The target is a DUF6881 domain-containing protein from Pseudomonadota, possibly just one domain of the full protein. Its site combines strands, loops and a short helical stretch, with aromatic and aliphatic side chains among several acidic ones. The binder is a nanobody, numbered sequentially along its chain.

Target sequence: MNFIRVNWKHDLPSEPTTIYSEVDDSGWELRKVEVFANGAMGYASKLKSAGGTGLSKEPLPSLNEIAIDPQFDPVVISPDDFERIWKTAAS

Starting nanobody: QVQLVESGGGLVQAGGSLRLSCVVSGSVSSNPTLGWYRQAPGKQRELVAAIVSSGGLKYVDSVKGRFTISKDNAKKTVYLQMNSLKPEDTADYFCNLLSYDGGIHLVWGQGTQVTVSS

Predicted complex (target, then binder):
Amino acid sequence: MNFIRVNWKHDLPSEPTTIYSEVDDSGWELRKVEVFANGAMGYASKLKSAGGTGLSKEPLPSLNEIAIDPQFDPVVISPDDFERIWKTAAS
Amino acid sequence: QVQLVESGGGLVQAGGSLRLSCVVSGSVSSNPTLGWYRQAPGKQRELVAAIVSSGGLKYVDSVKGRFTISKDNAKKTVYLQMNSLKPEDTADYFCNLLSYDGGIHLVWGQGTQVTVSS
């Protein structure tokens, strides 16, 4: 089980700028939070979703594969860091 | 969805050249990352070259000065020009595409074999 934050550098007004993912050992997303430039959040899990956010339909690439393009800045985060943002988005 | 089809592989003598093509079909978000990877028998797949979303180019050290990655947006095609080929370049070559579309996607082609004879 890994928790990942991806900062995404872009000028697209309708796309998230930060993506938080809880990912199982096979790379599948279990929960996700998308944070947009205006502070709006979408979230998704198997049971519920909001804000147009959905779970990936395929395993996430490795952090090294994501980081090939510097527009993405992936890092491993703690479970507590993920739970804080999840609680904020899904409450 | 997005499909990638490589072509242009084959058997070539050491010192020779090959040009690989990767045709991208389907809907692609703006600013994808396009790459070429290779995998030799018994080895892990390794990055060869990439065009990142800014247009910047990346190469693995062993191919710098010999290989050139390029793209033709009108043809939706990514190229790998391989010059001064060595037997060590023998591998399956795969193109891939990294993008965000409701999630981070990494899509692979089927591969094209390059064999460099001495």

All structures and outcomes here are computed, and none has been checked by experiment. Each variant is compared with the parent, the best design up to that point.

What do p.Gly102Lys and p.Gly103Glu do in CDR3? Together they are predicted to diminish binding greatly. Lys102 keeps glycine's backbone hydrogen bond to target Lys32. Glu103, replacing a glycine that only grazes Lys32, meets target Ser56 and bonds to the Lys57 backbone, but lies near target Glu58, where like charges may repel. Binder Asn31 also loses its bond to target Gln71.

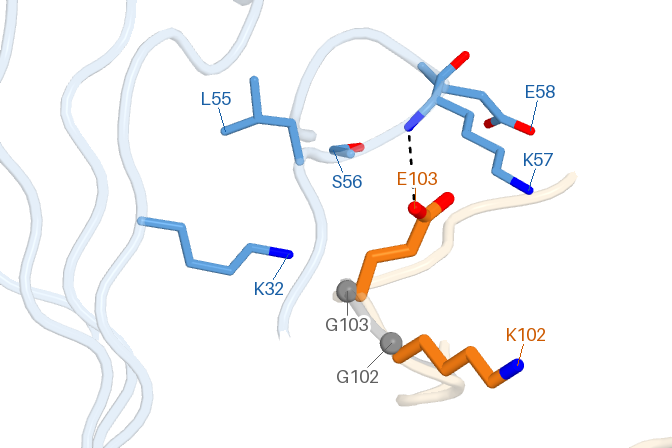
Edits p.Gly102Lys and p.Gly103Glu near target Lys32, Ser56, Lys57 and Glu58, with old side chains gray, new ones orange and target residues blue. These views use one predicted model apiece and draw its polar contacts as dashes; the text counts only contacts that most of the models share.

How does the combination of p.Ser30Gly, p.Leu98Pro and p.Gly103Tyr fare? It is computed to be highly unfavorable, and the binder cannot be placed reliably. The parent's Ser30 and Gly103 make only glancing contact, whereas Leu98 rests against target Ile66 and Phe72. Proline could cost that packing and distort CDR3, though no single edit can be blamed.

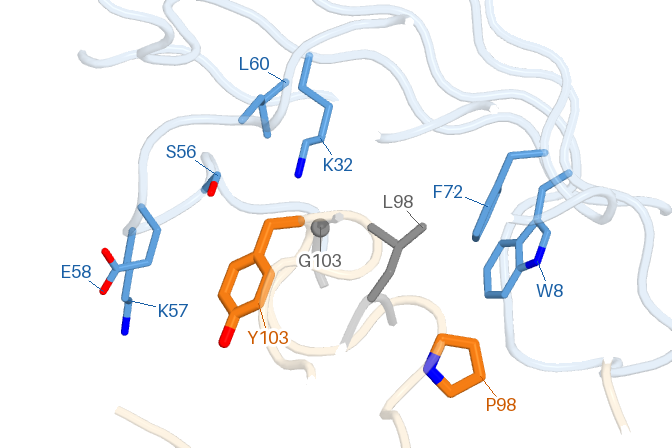
Edits p.Leu98Pro and p.Gly103Tyr with target Trp8, Lys32, Glu58 and Phe72.

What happens with p.Ser29Arg and p.Asn31Pro in CDR1? The pair is predicted to be beneficial and becomes the parent. Position 29 has no consistent partner before or after, and Pro31 retains the backbone bond to target Gln71. Binder Ser30 now lies against target Trp8. Proline may steady the loop, but the edits' contributions cannot be separated.

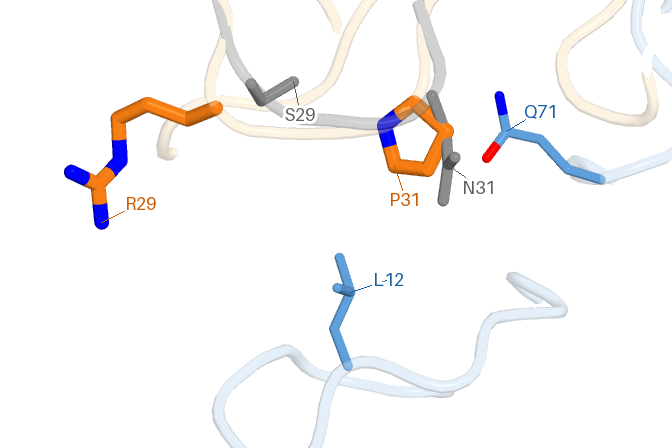
Edits p.Ser29Arg and p.Asn31Pro with target Leu12 and Gln71.

What does p.Leu98Val do? This CDR3 edit is predicted to be deleterious. Leucine reaches target Ile66 and Phe72, while valine only brushes Phe72. The shorter side chain probably leaves this hydrophobic patch underfilled, despite a bond gained between binder His105 and target Glu58.

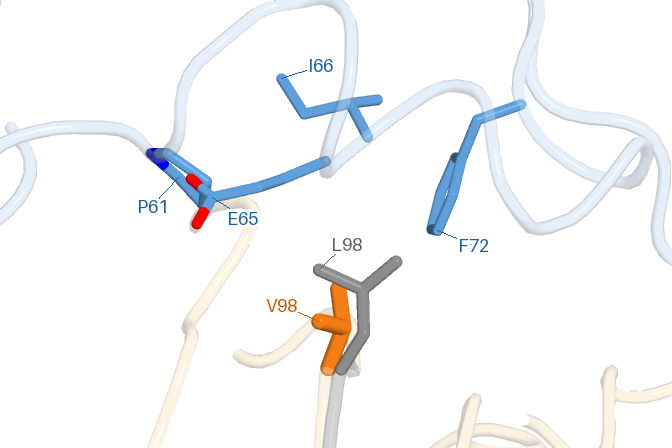
Edit p.Leu98Val with target Pro61, Glu65, Ile66 and Phe72.

How does CDR2 take p.Val52Ile? The edit is predicted to be neutral, so valine stays. Isoleucine keeps valine's contacts with target Asp69 and Pro70 and adds Ile68, while binder His105 bonds to target Glu58. The extra carbon seems to fit without offering an advantage.

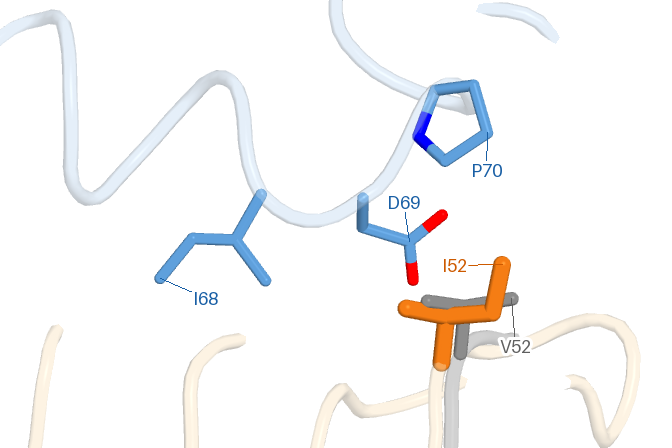
Edit p.Val52Ile with target Ile68, Asp69 and Pro70.

What comes of p.Leu106Gln in CDR3? It is predicted to boost binding and is carried forward. Leucine touches target Pro61 and Glu65; glutamine keeps Pro61 and adds a backbone hydrogen bond to target Glu58, as does the side chain of binder His105. Framework Leu47 gains target Ile68, binder Leu98 trades Ile66 for Pro61, and binder Ile104 loses Phe72. An uncharged polar side chain may suit this acidic edge better than leucine.

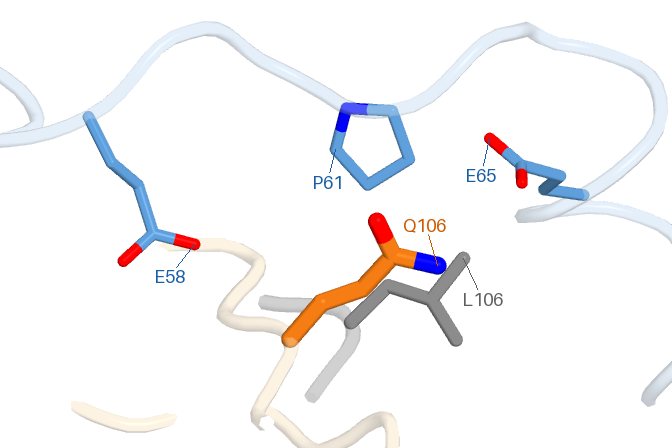
Edit p.Leu106Gln with target Glu58, Pro61 and Glu65.

What is the effect of p.Gly102Met? It is computed to be unfavorable. The backbone bond to target Lys32 survives, but methionine adds no contact of its own. Binder Gln106 loses its bond to target Glu58, while binder Ser53 and Ile104 gain Gln71 and Phe72, respectively. These mixed changes explain little; with the lysine variant, they suggest that the loop prefers glycine's flexibility.

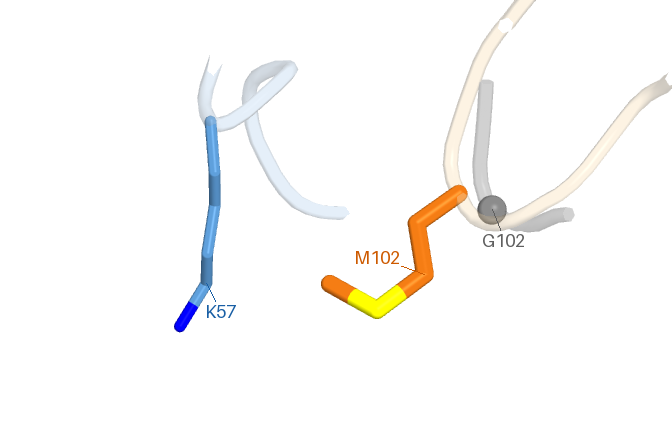
Edit p.Gly102Met beside target Lys57.

How does p.Tyr100Leu play out in CDR3? It is predicted to be strongly deleterious. Tyrosine nestles among target Trp8, Pro16, Ile19 and Phe72 and hydrogen-bonds to Glu34. Leucine retains only Trp8 and Phe72, and binder Gly102 and Ser30 lose their hold on target Lys32 and Trp8. Despite gains elsewhere, the pocket appears to need a large ring with a polar tip.

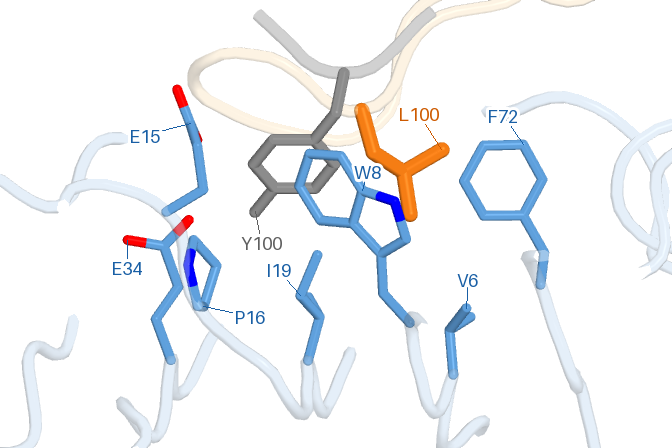
Edit p.Tyr100Leu with target Trp8, Pro16, Ile19, Glu34 and Phe72.

What about p.Leu98Met with p.Tyr100Met? This variant is predicted to diminish binding sharply. Met98 adds target Glu65 and Ile66 to leucine's Pro61 and Phe72, but Met100 gives up target Pro16, Ile19 and the Glu34 bond. CDR1 also loses contacts with target Trp8, Asp69 and Gln71. The resemblance to the Leu100 variant points to the missing tyrosine as the likely cause.

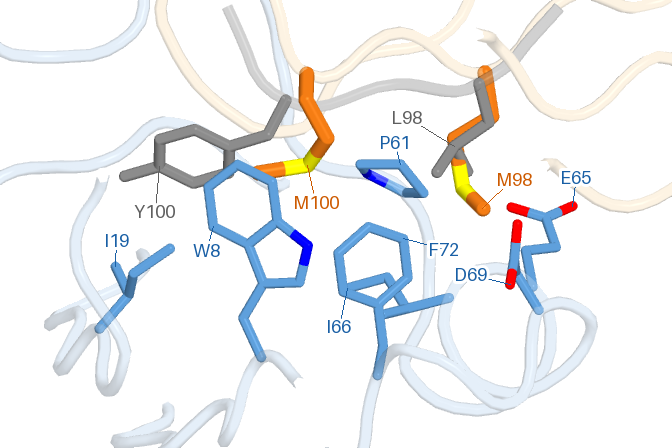
Edits p.Leu98Met and p.Tyr100Met with target Trp8, Ile19, Ile66 and Phe72.

What follows from p.Ile104Asn and p.Gln106Asp? The pair is computed to be very unfavorable, with no dependable binding arrangement. In the parent, CDR3's Ile104 covers target Val6, Pro61 and Ile66, and Gln106 bonds to target Glu58. Asparagine would put a polar group on a greasy surface, and aspartate a negative charge near glutamates. Either could be responsible.

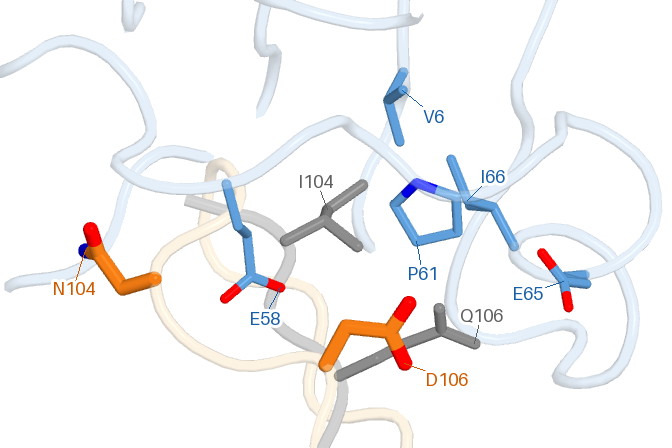
Edits p.Ile104Asn and p.Gln106Asp, overlaid on the parent's pose, with target Val6, Glu58, Pro61, Glu65 and Ile66.

How do p.Ser30Ile, p.Thr33Ser and p.His105Tyr work together? They are predicted to boost binding, and all three enter the parent. In CDR1, Ile30 keeps the contact with target Trp8, perhaps burying more of its ring, and Ser33 preserves threonine's bond to target Asp69. Tyr105 only skims target Glu58 and Pro61, and both it and binder Gln106 lose their Glu58 bonds. Meanwhile binder Ser53, Leu98 and Ile104 gain target Gln71, Ile66 and Phe72, respectively. Credit belongs to the set.

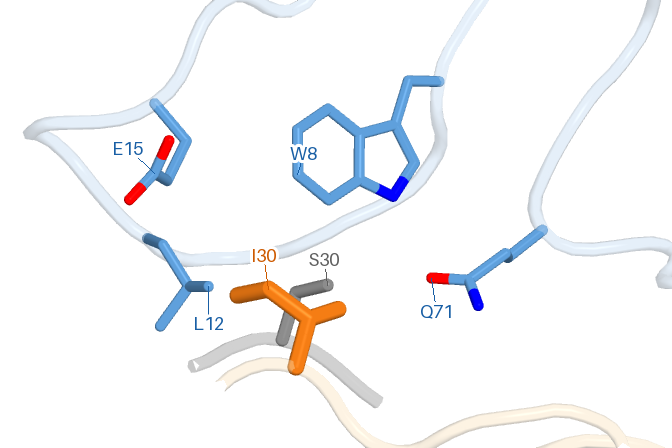
Edit p.Ser30Ile with target Trp8, Leu12, Glu15 and Gln71.

What does p.Tyr105Phe change? The edit is predicted to be neutral, and tyrosine remains. Both rings lie only loosely near target Glu58 and Pro61, so the hydroxyl seems dispensable. A new contact between binder Tyr37 and target Glu65 brings no evident benefit.

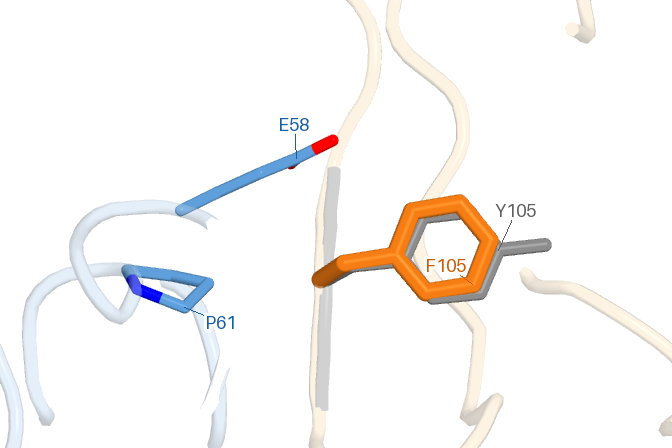
Edit p.Tyr105Phe with target Glu58 and Pro61.

Where do p.Ser53Arg and p.Tyr100Pro lead? They are predicted to be severely deleterious, leaving the binder's position uncertain. In the parent, CDR2's Ser53 hydrogen-bonds to target Asp69 and Gln71, and Tyr100 fills its pocket by target Trp8. Arginine may crowd the first site, while proline cannot supply tyrosine's ring or hydroxyl.

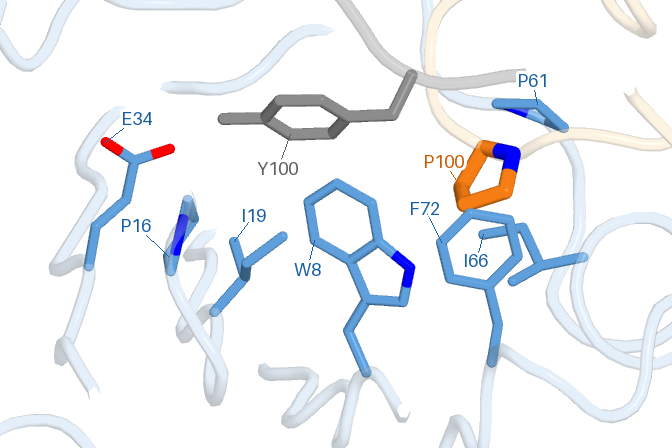
Edit p.Tyr100Pro, overlaid on the parent's pose, with target Trp8, Pro16, Ile19 and Glu34.

What results from p.Ile30Leu and p.Leu98Lys? The variant is computed to be strongly unfavorable. Leu30 keeps target Trp8 and adds Leu12. Lys98 keeps target Pro61 but exchanges Ile66 and Phe72 for Glu65, and binder Ser33 sits less closely against target Asp69. As with Val98, lost hydrophobic packing is the likelier explanation.

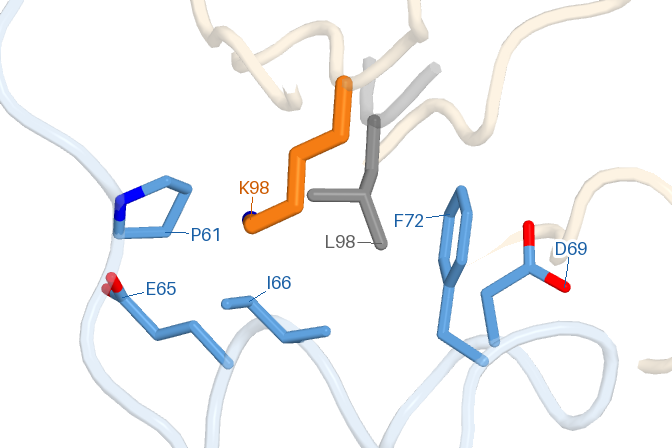
Edit p.Leu98Lys with target Pro61, Glu65, Ile66 and Phe72.

How does p.Ser53Arg fare alongside p.Gly103Asp? A steep drop in binding is predicted, and no trustworthy complex emerges. Arginine again replaces the small serine that bonds to target Asp69 and Gln71. Aspartate replaces a glycine that grazes target Lys32, and might be repelled by target Glu58. Neither edit is tested alone.

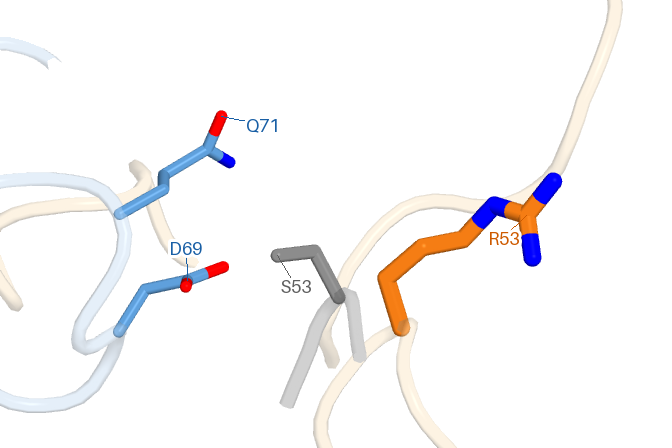
Edit p.Ser53Arg, overlaid on the parent's pose, with target Asp69 and Gln71.

What do p.Tyr100Asn and p.Tyr105Glu bring? They are predicted to be highly deleterious, with the binder's placement unresolved. Asparagine is probably too small and polar to replace tyrosine against target Trp8, Pro16 and Ile19. Glu105 removes little contact but could bring a negative charge close to target Glu58.

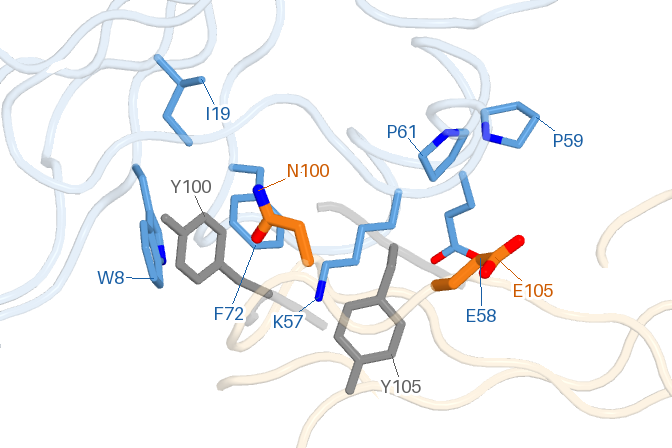
Edits p.Tyr100Asn and p.Tyr105Glu, overlaid on the parent's pose, with target Trp8, Ile19, Glu58 and Pro61.

What happens under p.Arg29Val, p.Lys58Leu and p.Gly103Glu? The trio is computed to be very unfavorable and yields no reliable pose. In this parent, Arg29 forms a salt bridge with target Glu15, and CDR2's Lys58 bonds to the backbone of target Ile68. Valine and leucine side chains can do neither. All three edits also make the binder more negative, which may suit this acidic site poorly.

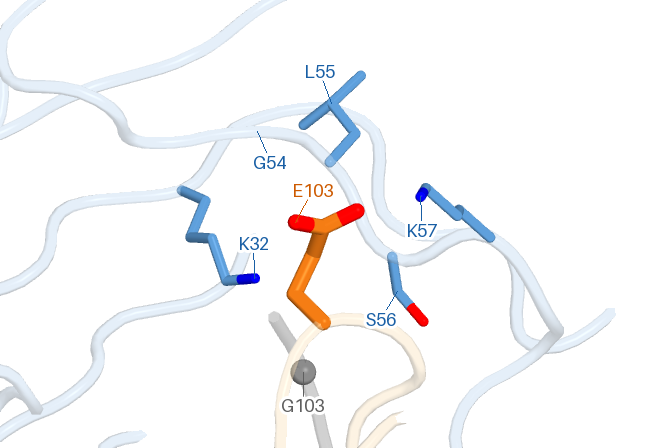
Edit p.Gly103Glu with target Lys32, Gly54, Ser56 and Lys57.

What is the effect of p.Pro31Thr with p.Leu98Ile? The pair is predicted to diminish binding. Thr31 loses proline's backbone bond to target Gln71, and Ile98 touches target Glu65 in place of Pro61, Ile66 and Phe72. Binder Ser33 loses its bond to target Asp69, though binder Gln106 gains one to Glu65. Like valine, isoleucine branches near the backbone and may fit poorly, but Thr31 could contribute too.

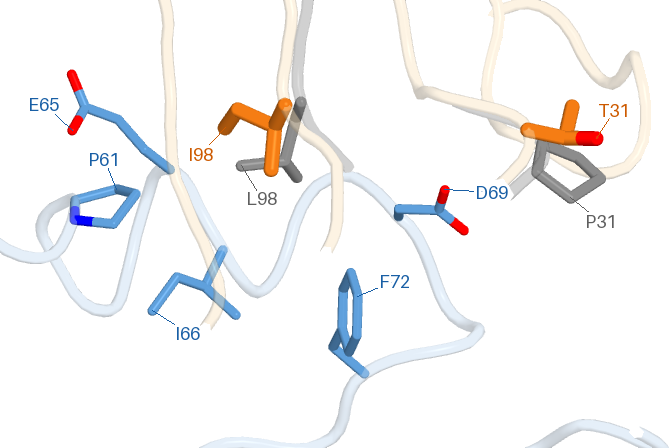
Edits p.Pro31Thr and p.Leu98Ile with target Pro61, Glu65, Ile66 and Phe72.

The best design overall carries p.Ser29Arg, p.Ser30Ile, p.Asn31Pro, p.Thr33Ser, p.His105Tyr and p.Leu106Gln. It is predicted to bind far better than the starting nanobody, with a confidently modelled interface.

Final sequence: QVQLVESGGGLVQAGGSLRLSCVVSGSVRIPPSLGWYRQAPGKQRELVAAIVSSGGLKYVDSVKGRFTISKDNAKKTVYLQMNSLKPEDTADYFCNLLSYDGGIYQVWGQGTQVTVSS

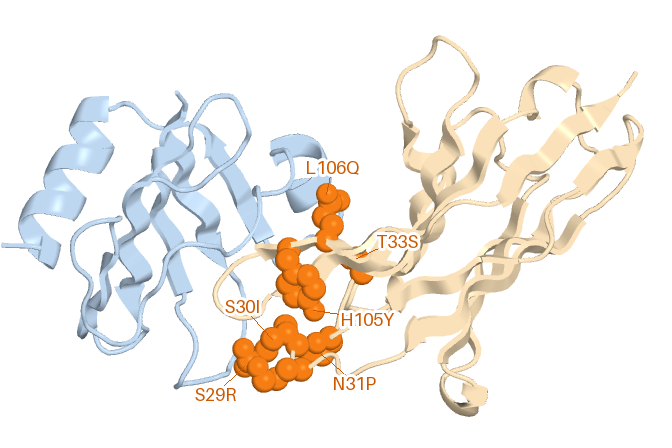
The whole final complex, with the target pale blue, the binder pale orange and side chains that differ from the start as orange spheres.

For this target, the predictions favor a hydrophobic CDR3 core. Binder position 100 wants tyrosine, with its ring against target Trp8, Pro16 and Ile19 and its hydroxyl toward Glu34. Binder Leu98 and Ile104 cover target Pro61, Ile66 and Phe72. Glycine is favored at binder position 102 and glutamine at 106, while 105 accepts tyrosine or phenylalanine.

Around that core, the favored binder has small hydroxyl side chains at 33 and 53 for target Asp69, valine or isoleucine at 52, and Lys58 for the target's Ile68 backbone. Its Arg29, Ile30 and Pro31 meet target Glu15, Trp8 and Gln71, respectively.

The predictions argue most directly against replacing binder Tyr100, shortening Leu98 or enlarging Gly102. On evidence from combined edits only, they also disfavor arginine at 53, a polar residue at 104, and acidic side chains at 103, 105 or 106 near the target's glutamates.